The target is the Ragulator complex protein LAMTOR4 homolog from Anthozoa.

Target sequence: MAGSTYGLDKIAGVQGYLVVNPDGAVLASSGDLENDEKTAGVIVDMLQTASMIPLSGDSSHSLKRLSVHFGNFVLMATVTNQRIFIVKRPTTETE

Starting antibody Fv, with heavy (HC) and light (LC) chains each numbered sequentially: VH: EVQLVQSGAEVKKPGASVKVSCKASGYTIGLYAIYWVRQAPGQGLEWIGEINKLYGYINFNEKFKSRATLTVDTSTSTAYLELSSLRSEDTAVYYCARFSRGHYWGQGTLVTVSS VL: DIQMTQSPSSLSASVGDRVTITCKASQNVGGALAWFQQKPGKAPKGLIRSAKILLSGVPSRFSGSGSGTDFTLTISSLQPEDFATYYCQQSFDYPYTFGQGTKVEIK

Backbone model:
Amino acid sequence: MAGSTYGLDKIAGVQGYLVVNPDGAVLASSGDLENDEKTAGVIVDMLQTASMIPLSGDSSHSLKRLSVHFGNFVLMATVTNQRIFIVKRPTTETE
Amino acid sequence: EVQLVQSGAEVKKPGASVKVSCKASGYTIGLYAIYWVRQAPGQGLEWIGEINKLYGYINFNEKFKSRATLTVDTSTSTAYLELSSLRSEDTAVYYCARFSRGHYWGQGTLVTVSS
Amino acid sequence: DIQMTQSPSSLSASVGDRVTITCKASQNVGGALAWFQQKPGKAPKGLIRSAKILLSGVPSRFSGSGSGTDFTLTISSLQPEDFATYYCQQSFDYPYTFGQGTKVEIK
């Protein structure tokens, strides 16, 4: 399974995941996010928009992570190795 | 609507270079990867490489890496493939494409390499 | 390099037939598999992305299935406009590679 290849099934508290290429194609998925093309598309669109933020004083850094917090869960998207990893996990009740 | 329009057919001699253009309209070029694919006469499809300006990477099929250059000019909304040291086996139709959640292909550019 | 092998290389079918084309990857590609249709003298056209997702404007008679190494494109009821060559492509690891193609011809 592609998810086990990336080690995503070993993250504590994971309710689901997506592995997406930068163009929005779902490469792997599991759990609550199994084949969730809509969530993948929305997150990819959010990453594209966020990458347009003009960075004053430093032009060398690209967007690495985006967290979307809901009442009961968080979607965390990480951009690495030309892949986008989206993990759904429970909210930690800290705020 | 998204469109990819390529430059016209080229005839080249062995050892020359060719530069194929791919003009994008209907979206901001550079927000999506541009793929380059070729097809020799009567043959299948061969991936040459891709450029993703948003995330700052270029990947090549190793077969082409020493001879190919991919660029994107955002001011003209145009992507380019340049292939040097041409050989007769480089005769093919060259395509640009965008494979987001929609698939968009250029119309193709025939490059003929003959003496 | 990940090799993509299609079966059959060609087939003859009649309008209305159910057509199945398979694509086998030399290693696990997850769901990173697309299907394309190409008619002579034209650019390819995307049909399926992510192994199973129908692209916009593609008729519902087309469907994709599979994951890992074994993938299938199915045309449930072949129409006259479906006579073409079909390619699979993996986008799991570089270089991205295509299958050799399957030509679907009128019987």

All structures and binding effects described here come from computation rather than measurement.

## Candidate 1

In LC N28→Y/S50→L/D93→Q, the outgoing serine hydrogen-bonds to target E37 and the V26 backbone, while the asparagine and aspartate graze target M1 and R83, respectively. The resulting complex is predicted to be looser than that of the starting design, which remains the incumbent.

LC L50 rests against target G24 and A25, and the other two positions stay peripheral. Packing by HC R101 and LC I53 is also lost. Leucine may be too bulky for the serine's site, although its effect is not isolated.

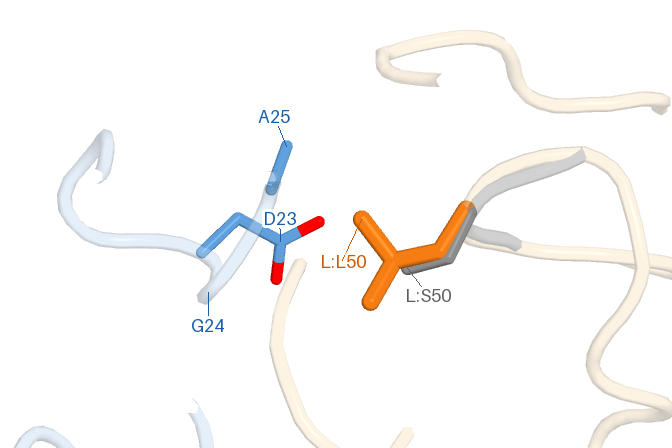
LC S50→L near target D23, G24 and A25, with the old binder overlaid on the new pose (old side chain gray, new orange, target residues blue). Throughout, dashed lines are the polar contacts of just the one model drawn; the text follows the consensus of the predictions, so the two can differ.

## Candidate 2

HC S100→G/LC G31→L replaces a serine that brushes target D23 and a glycine that brushes target V26 and L27. According to the prediction, this variant binds better than the incumbent, and both mutations are carried forward.

In CDR-L1, LC L31 packs against target V26, N35 and E37 and forms a backbone-to-backbone hydrogen bond with V26. Covering surface that glycine cannot reach plausibly explains the gain, though HC G100, still marginal to the interface, may contribute.

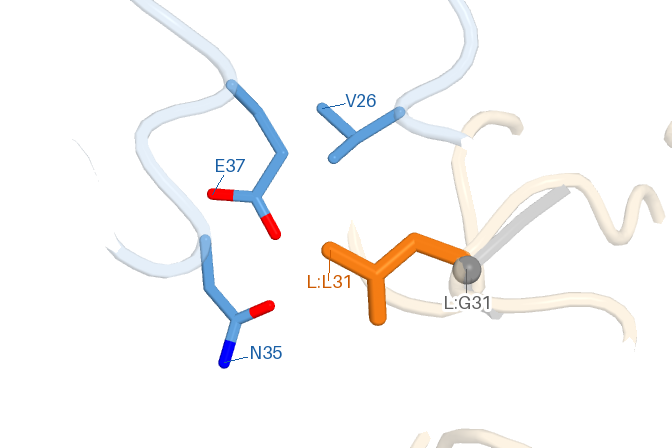
LC G31→L near target V26, N35 and E37, with the old binder overlaid on the new pose.

## Candidate 3

HC L31→V/LC Y94→L alters a leucine lying against target M52 and a tyrosine hydrogen-bonded to target Q82. The variant is expected to be just as able to bind, and the incumbent stays.

HC V31 packs against target Q48 instead, and LC L94 makes no lasting contact. Both original interactions therefore appear dispensable, unless the new packing offsets their loss.

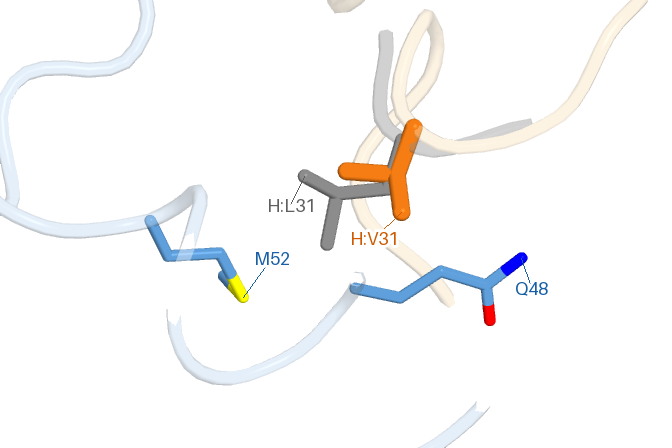
HC L31→V with target Q48 and M52.

## Candidate 4

HC L31→F/G100→S enlarges the leucine on target M52 and restores serine where glycine skims target D23. Against the incumbent, the pair is predicted to make a poorer binder and is dropped.

HC F31 keeps the M52 contact and adds a backbone hydrogen bond to target Q48, while HC S100 grazes target P22 and D23. These contacts do not explain the decline, but a preference for glycine at HC 100 would also fit candidate 2.

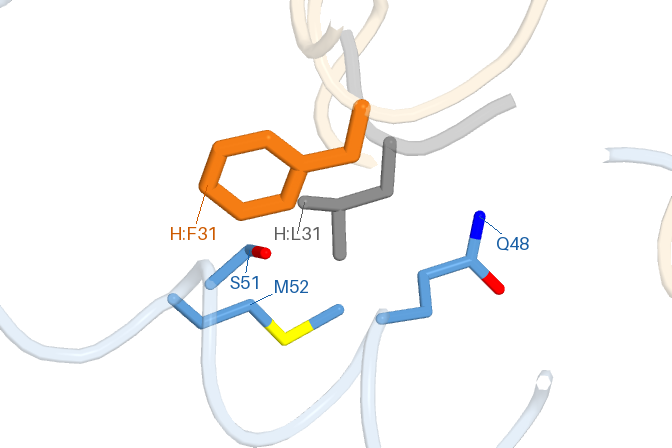
HC L31→F with target Q48, S51 and M52.

## Candidate 5

In HC Y32→S/F99→E, the original tyrosine both packs against and hydrogen-bonds to target Q48, and the phenylalanine lightly touches target D23. Next to the incumbent, the variant is modelled to bind about equally well and is not adopted.

Both new side chains make only faint contact, and hydrogen bonds from HC Y35 to target D23 and from HC N59 and LC Y94 to target Q82 disappear. Gains elsewhere may compensate: HC R101 engages target G24 and the D23 backbone, and HC Y57 reaches target N81.

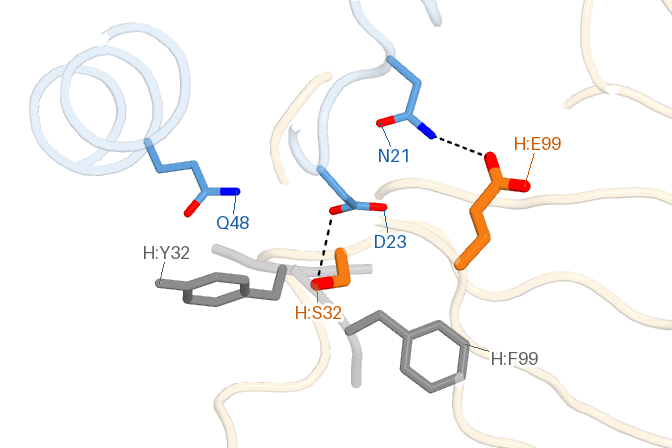
HC Y32→S/F99→E with target N21, D23 and Q48.

## Candidate 6

HC Y55→M/LC L31→R replaces a tyrosine covering target P22 and V79 and the leucine covering target V26, N35 and E37. Predicted affinity declines from that of the incumbent, which is retained.

HC M55 shifts to target Q48. LC R31 keeps the backbone bond to target V26 and gains a hydrogen bond to N35, but no longer packs against V26 or E37. Reduced nonpolar contact at either site is a likely cause.

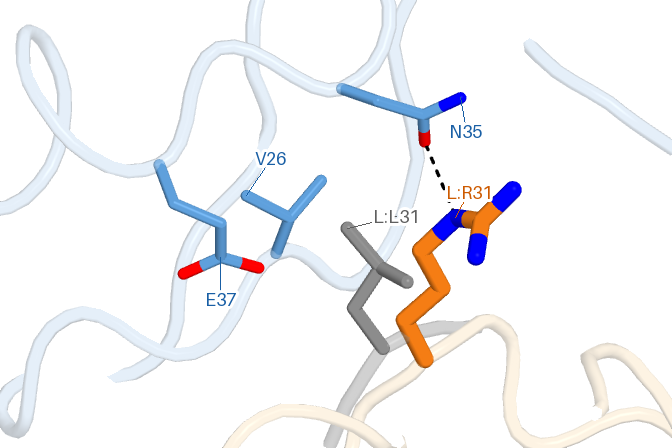
LC L31→R with target V26, N35 and E37.

## Candidate 7

LC S50→I/F92→M changes a serine that now only skims target G24, A25 and E37, and a phenylalanine that lies on target L27 and bonds through its backbone to target R83. The computed complex is far looser than the incumbent's, and the pair is discarded.

LC I50 presses on target V26. LC M92 keeps the backbone bond but loses the L27 packing, and the salt bridge between HC R101 and target D45 breaks. Crowding by the branched isoleucine, loss of the aromatic ring, or both may be responsible.

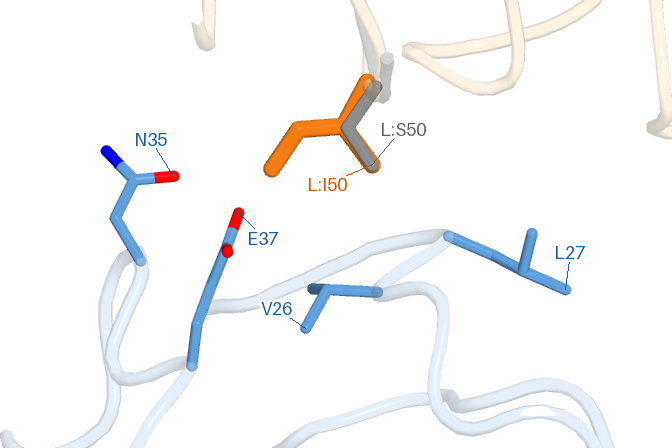
LC S50→I near target V26, L27, N35 and E37, with the old binder overlaid on the new pose.

## Candidate 8

HC Y32→L/LC L31→N exchanges the tyrosine engaging target Q48 and the leucine spanning target V26, N35 and E37. According to the prediction, the variant binds far worse, so the incumbent stands.

No reliable pose emerges, leaving the new contacts unknown. Because the tyrosine is replaced without net cost in candidate 5, suspicion falls on the polar residue at LC 31, in line with candidate 6.

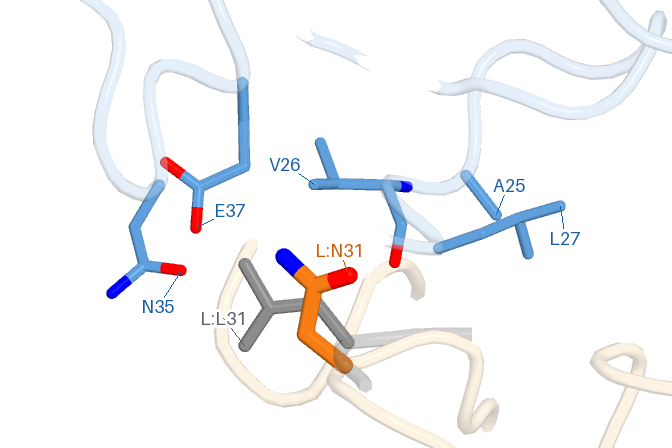
LC L31→N near target A25, V26, L27, N35 and E37, with the variant overlaid on the earlier design's pose.

## Candidate 9

In HC Y57→L/LC S91→L, the tyrosine initially rests on target P22 and Q82, and the serine hydrogen-bonds to target N21 through both backbone and side chain. The variant is expected to be less able to bind and is set aside.

HC L57 contacts target P22 and N81, whereas LC L91 merely grazes target L27. The hydrogen bonds to target N21 vanish, as do those from HC N59 and LC Y94 to target Q82. Added packing by LC F92 and Y94 apparently cannot replace these polar contacts.

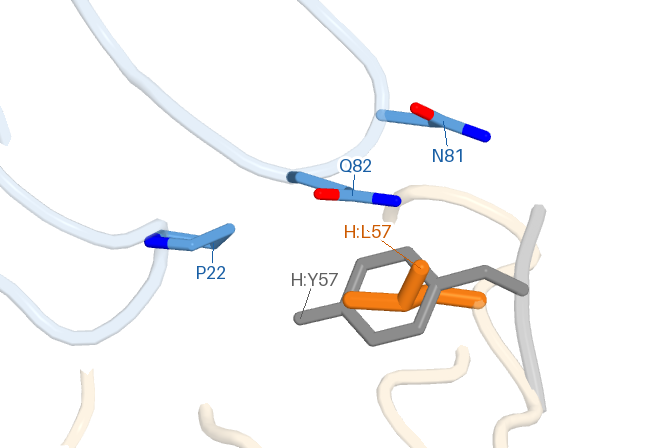
HC Y57→L with target P22, N81 and Q82.

## Candidate 10

HC N59→H/LC D93→Q replaces an asparagine hydrogen-bonded to target Q82 and an aspartate salt-bridged to target R83. The pair is predicted to leave binding essentially unchanged, and the incumbent stays.

HC H59 preserves the hydrogen bond and also packs against Q82. This may balance the loss of the salt bridge and of the LC Y94 hydrogen bond, or those interactions may simply contribute little.

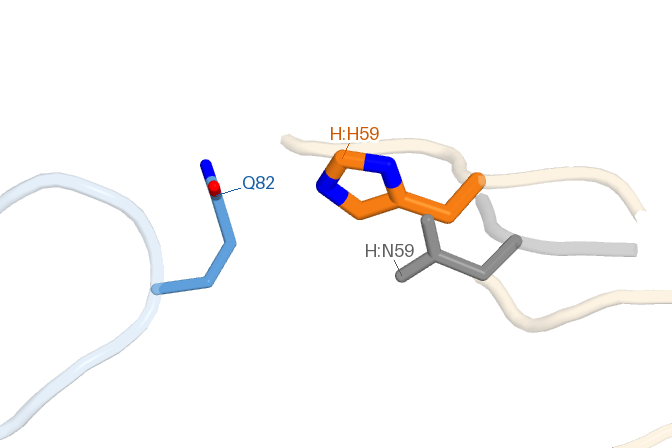
HC N59→H with target Q82.

## Candidate 11

HC F99→R/LC K52→S alters residues in glancing contact with target D23 and E37, respectively. Next to the incumbent, the variant is modelled to bind better, and both mutations are kept.

In CDR-H3, HC R99 packs against target D23 and forms a salt bridge with it, while HC Y35 gives up its bond to that residue. LC S52 has no stable contact, and HC R101 trades packing at target G41 for a hydrogen bond to its backbone. The salt bridge may help, but glutamate at HC 99 brings no net penalty in candidate 5, so charge is unlikely to be the whole explanation.

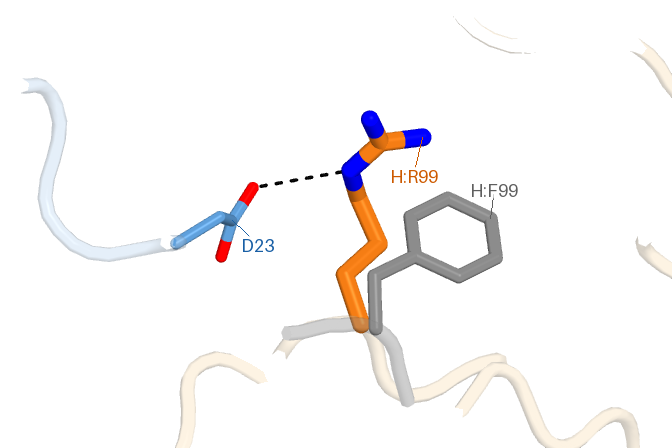
HC F99→R with target D23.

## Candidate 12

HC K53→T/LC S50→K changes a lysine without a persistent target partner and the serine hydrogen-bonded to target E37. The complex is predicted to be much looser than with the incumbent, and neither mutation is kept.

LC K50 forms a salt bridge with target E37, bonds to the G24 backbone and packs against G24 and A25. However, LC L31 loses its packing against target V26, and several HC contacts rearrange. Accommodating the long side chain may cost more than the charge pair returns.

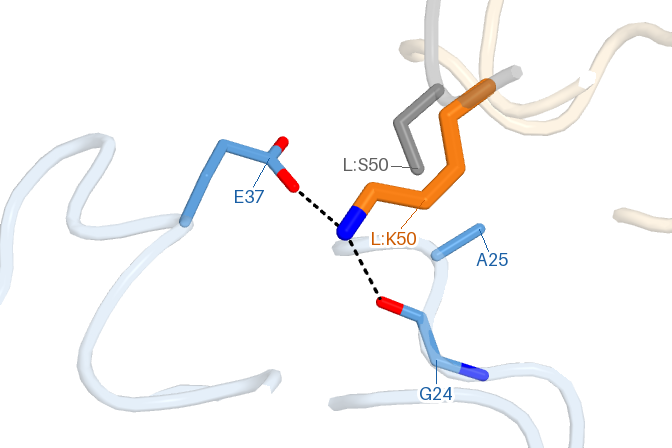
LC S50→K with target G24, A25 and E37.

## Candidate 13

HC Y55→V/LC S50→H replaces the tyrosine on target P22 and V79 and the serine bonded to target E37. Predicted affinity falls steeply, leaving the incumbent in place.

The variant cannot be placed on the target with confidence, so contacts offer no explanation. The result is nonetheless consistent with earlier candidates that enlarge LC S50 or remove the HC Y55 ring.

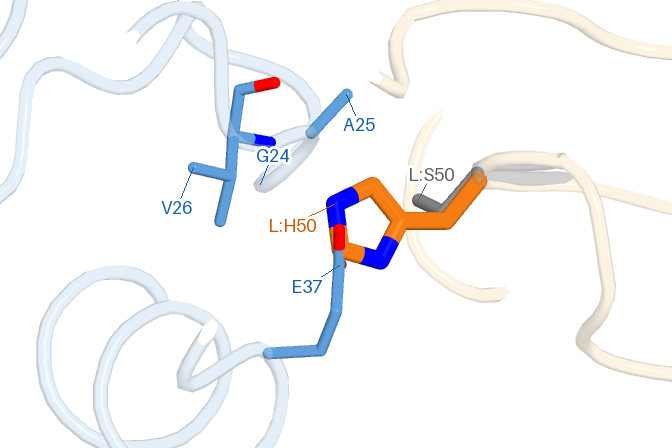
LC S50→H near target G24, A25, V26 and E37, with the variant overlaid on the earlier design's pose.

## Candidate 14

HC T28→I/G30→S/A33→G changes three CDR-H1 residues, none in steady contact with the target. According to the prediction, this variant binds better, and it becomes the incumbent.

Only HC I28 reaches the target, just brushing M52. HC Y35 regains its hydrogen bond to target D23 and HC R101 its packing against target G41, while HC L54 loses its packing against target S51. The benefit is probably indirect, perhaps through loop shape, and cannot be assigned to one mutation.

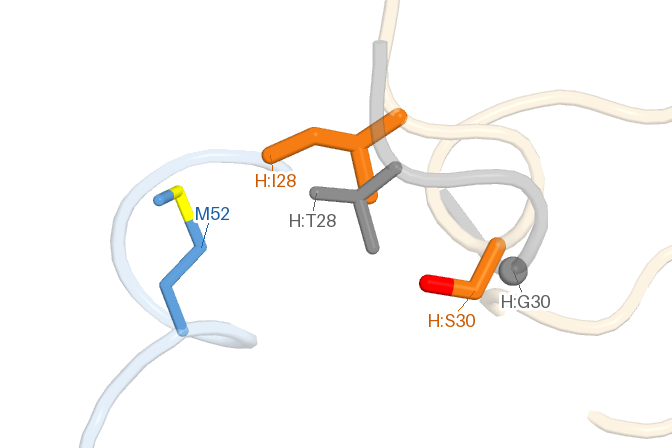
HC T28→I/G30→S with target M52.

## Candidate 15

HC S30→G/R99→M replaces a serine with no stable contact and an arginine that by now only grazes target D23. The variant is expected to be about as able to bind as the incumbent, which is retained.

HC G30 and M99 are similarly uninvolved, while LC D93 gains a salt bridge to target R83 and LC Y94 packs against target Q82. A positive charge at HC 99 thus seems unnecessary in this background.

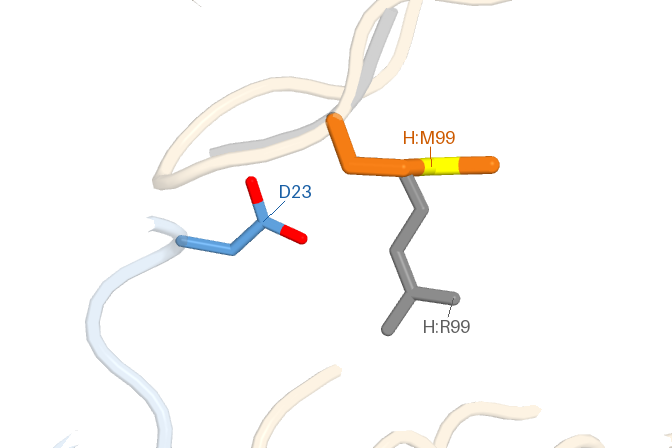
HC R99→M with target D23.

## Final design and target preferences

The best design overall is candidate 14, carrying HC T28→I/G30→S/A33→G/F99→R/S100→G and LC G31→L/K52→S. It is predicted to bind far better than the starting design, and its interface is modelled with moderate confidence.

Final sequence: VH: EVQLVQSGAEVKKPGASVKVSCKASGYIISLYGIYWVRQAPGQGLEWIGEINKLYGYINFNEKFKSRATLTVDTSTSTAYLELSSLRSEDTAVYYCARRGRGHYWGQGTLVTVSS VL: DIQMTQSPSSLSASVGDRVTITCKASQNVGLALAWFQQKPGKAPKGLIRSASILLSGVPSRFSGSGSGTDFTLTISSLQPEDFATYYCQQSFDYPYTFGQGTKVEIK

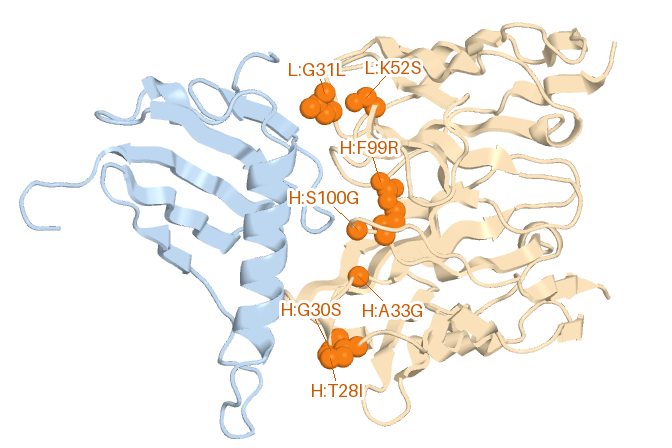
The whole final complex, with the target pale blue, the binder pale orange and side chains that differ from the start as orange spheres.

Because every candidate combines mutations, preferences at single positions are inferences. On the light chain, the predictions favor leucine at LC 31 beside target V26, N35 and E37, and a small serine at LC 50 next to target E37. They also support a hydrogen-bonding serine at LC 91 for target N21 and an aromatic ring at LC 92 over target L27.

On the heavy chain, they favor tyrosines at HC 55 and 57 around target P22, and possibly glycine at HC 100. The final interface also draws on HC Y35, hydrogen-bonded to target D23, and HC R101, which engages target G41 and pairs with D45. Asparagine or histidine at HC 59 can bond to target Q82, while HC 31, 32 and 99 and LC 93 and 94 tolerate at least some substitutions.

The predictions argue against polar residues at LC 31, against removing the HC Y55 ring and, most consistently, against enlarging LC S50, even with a side chain that offers a salt bridge.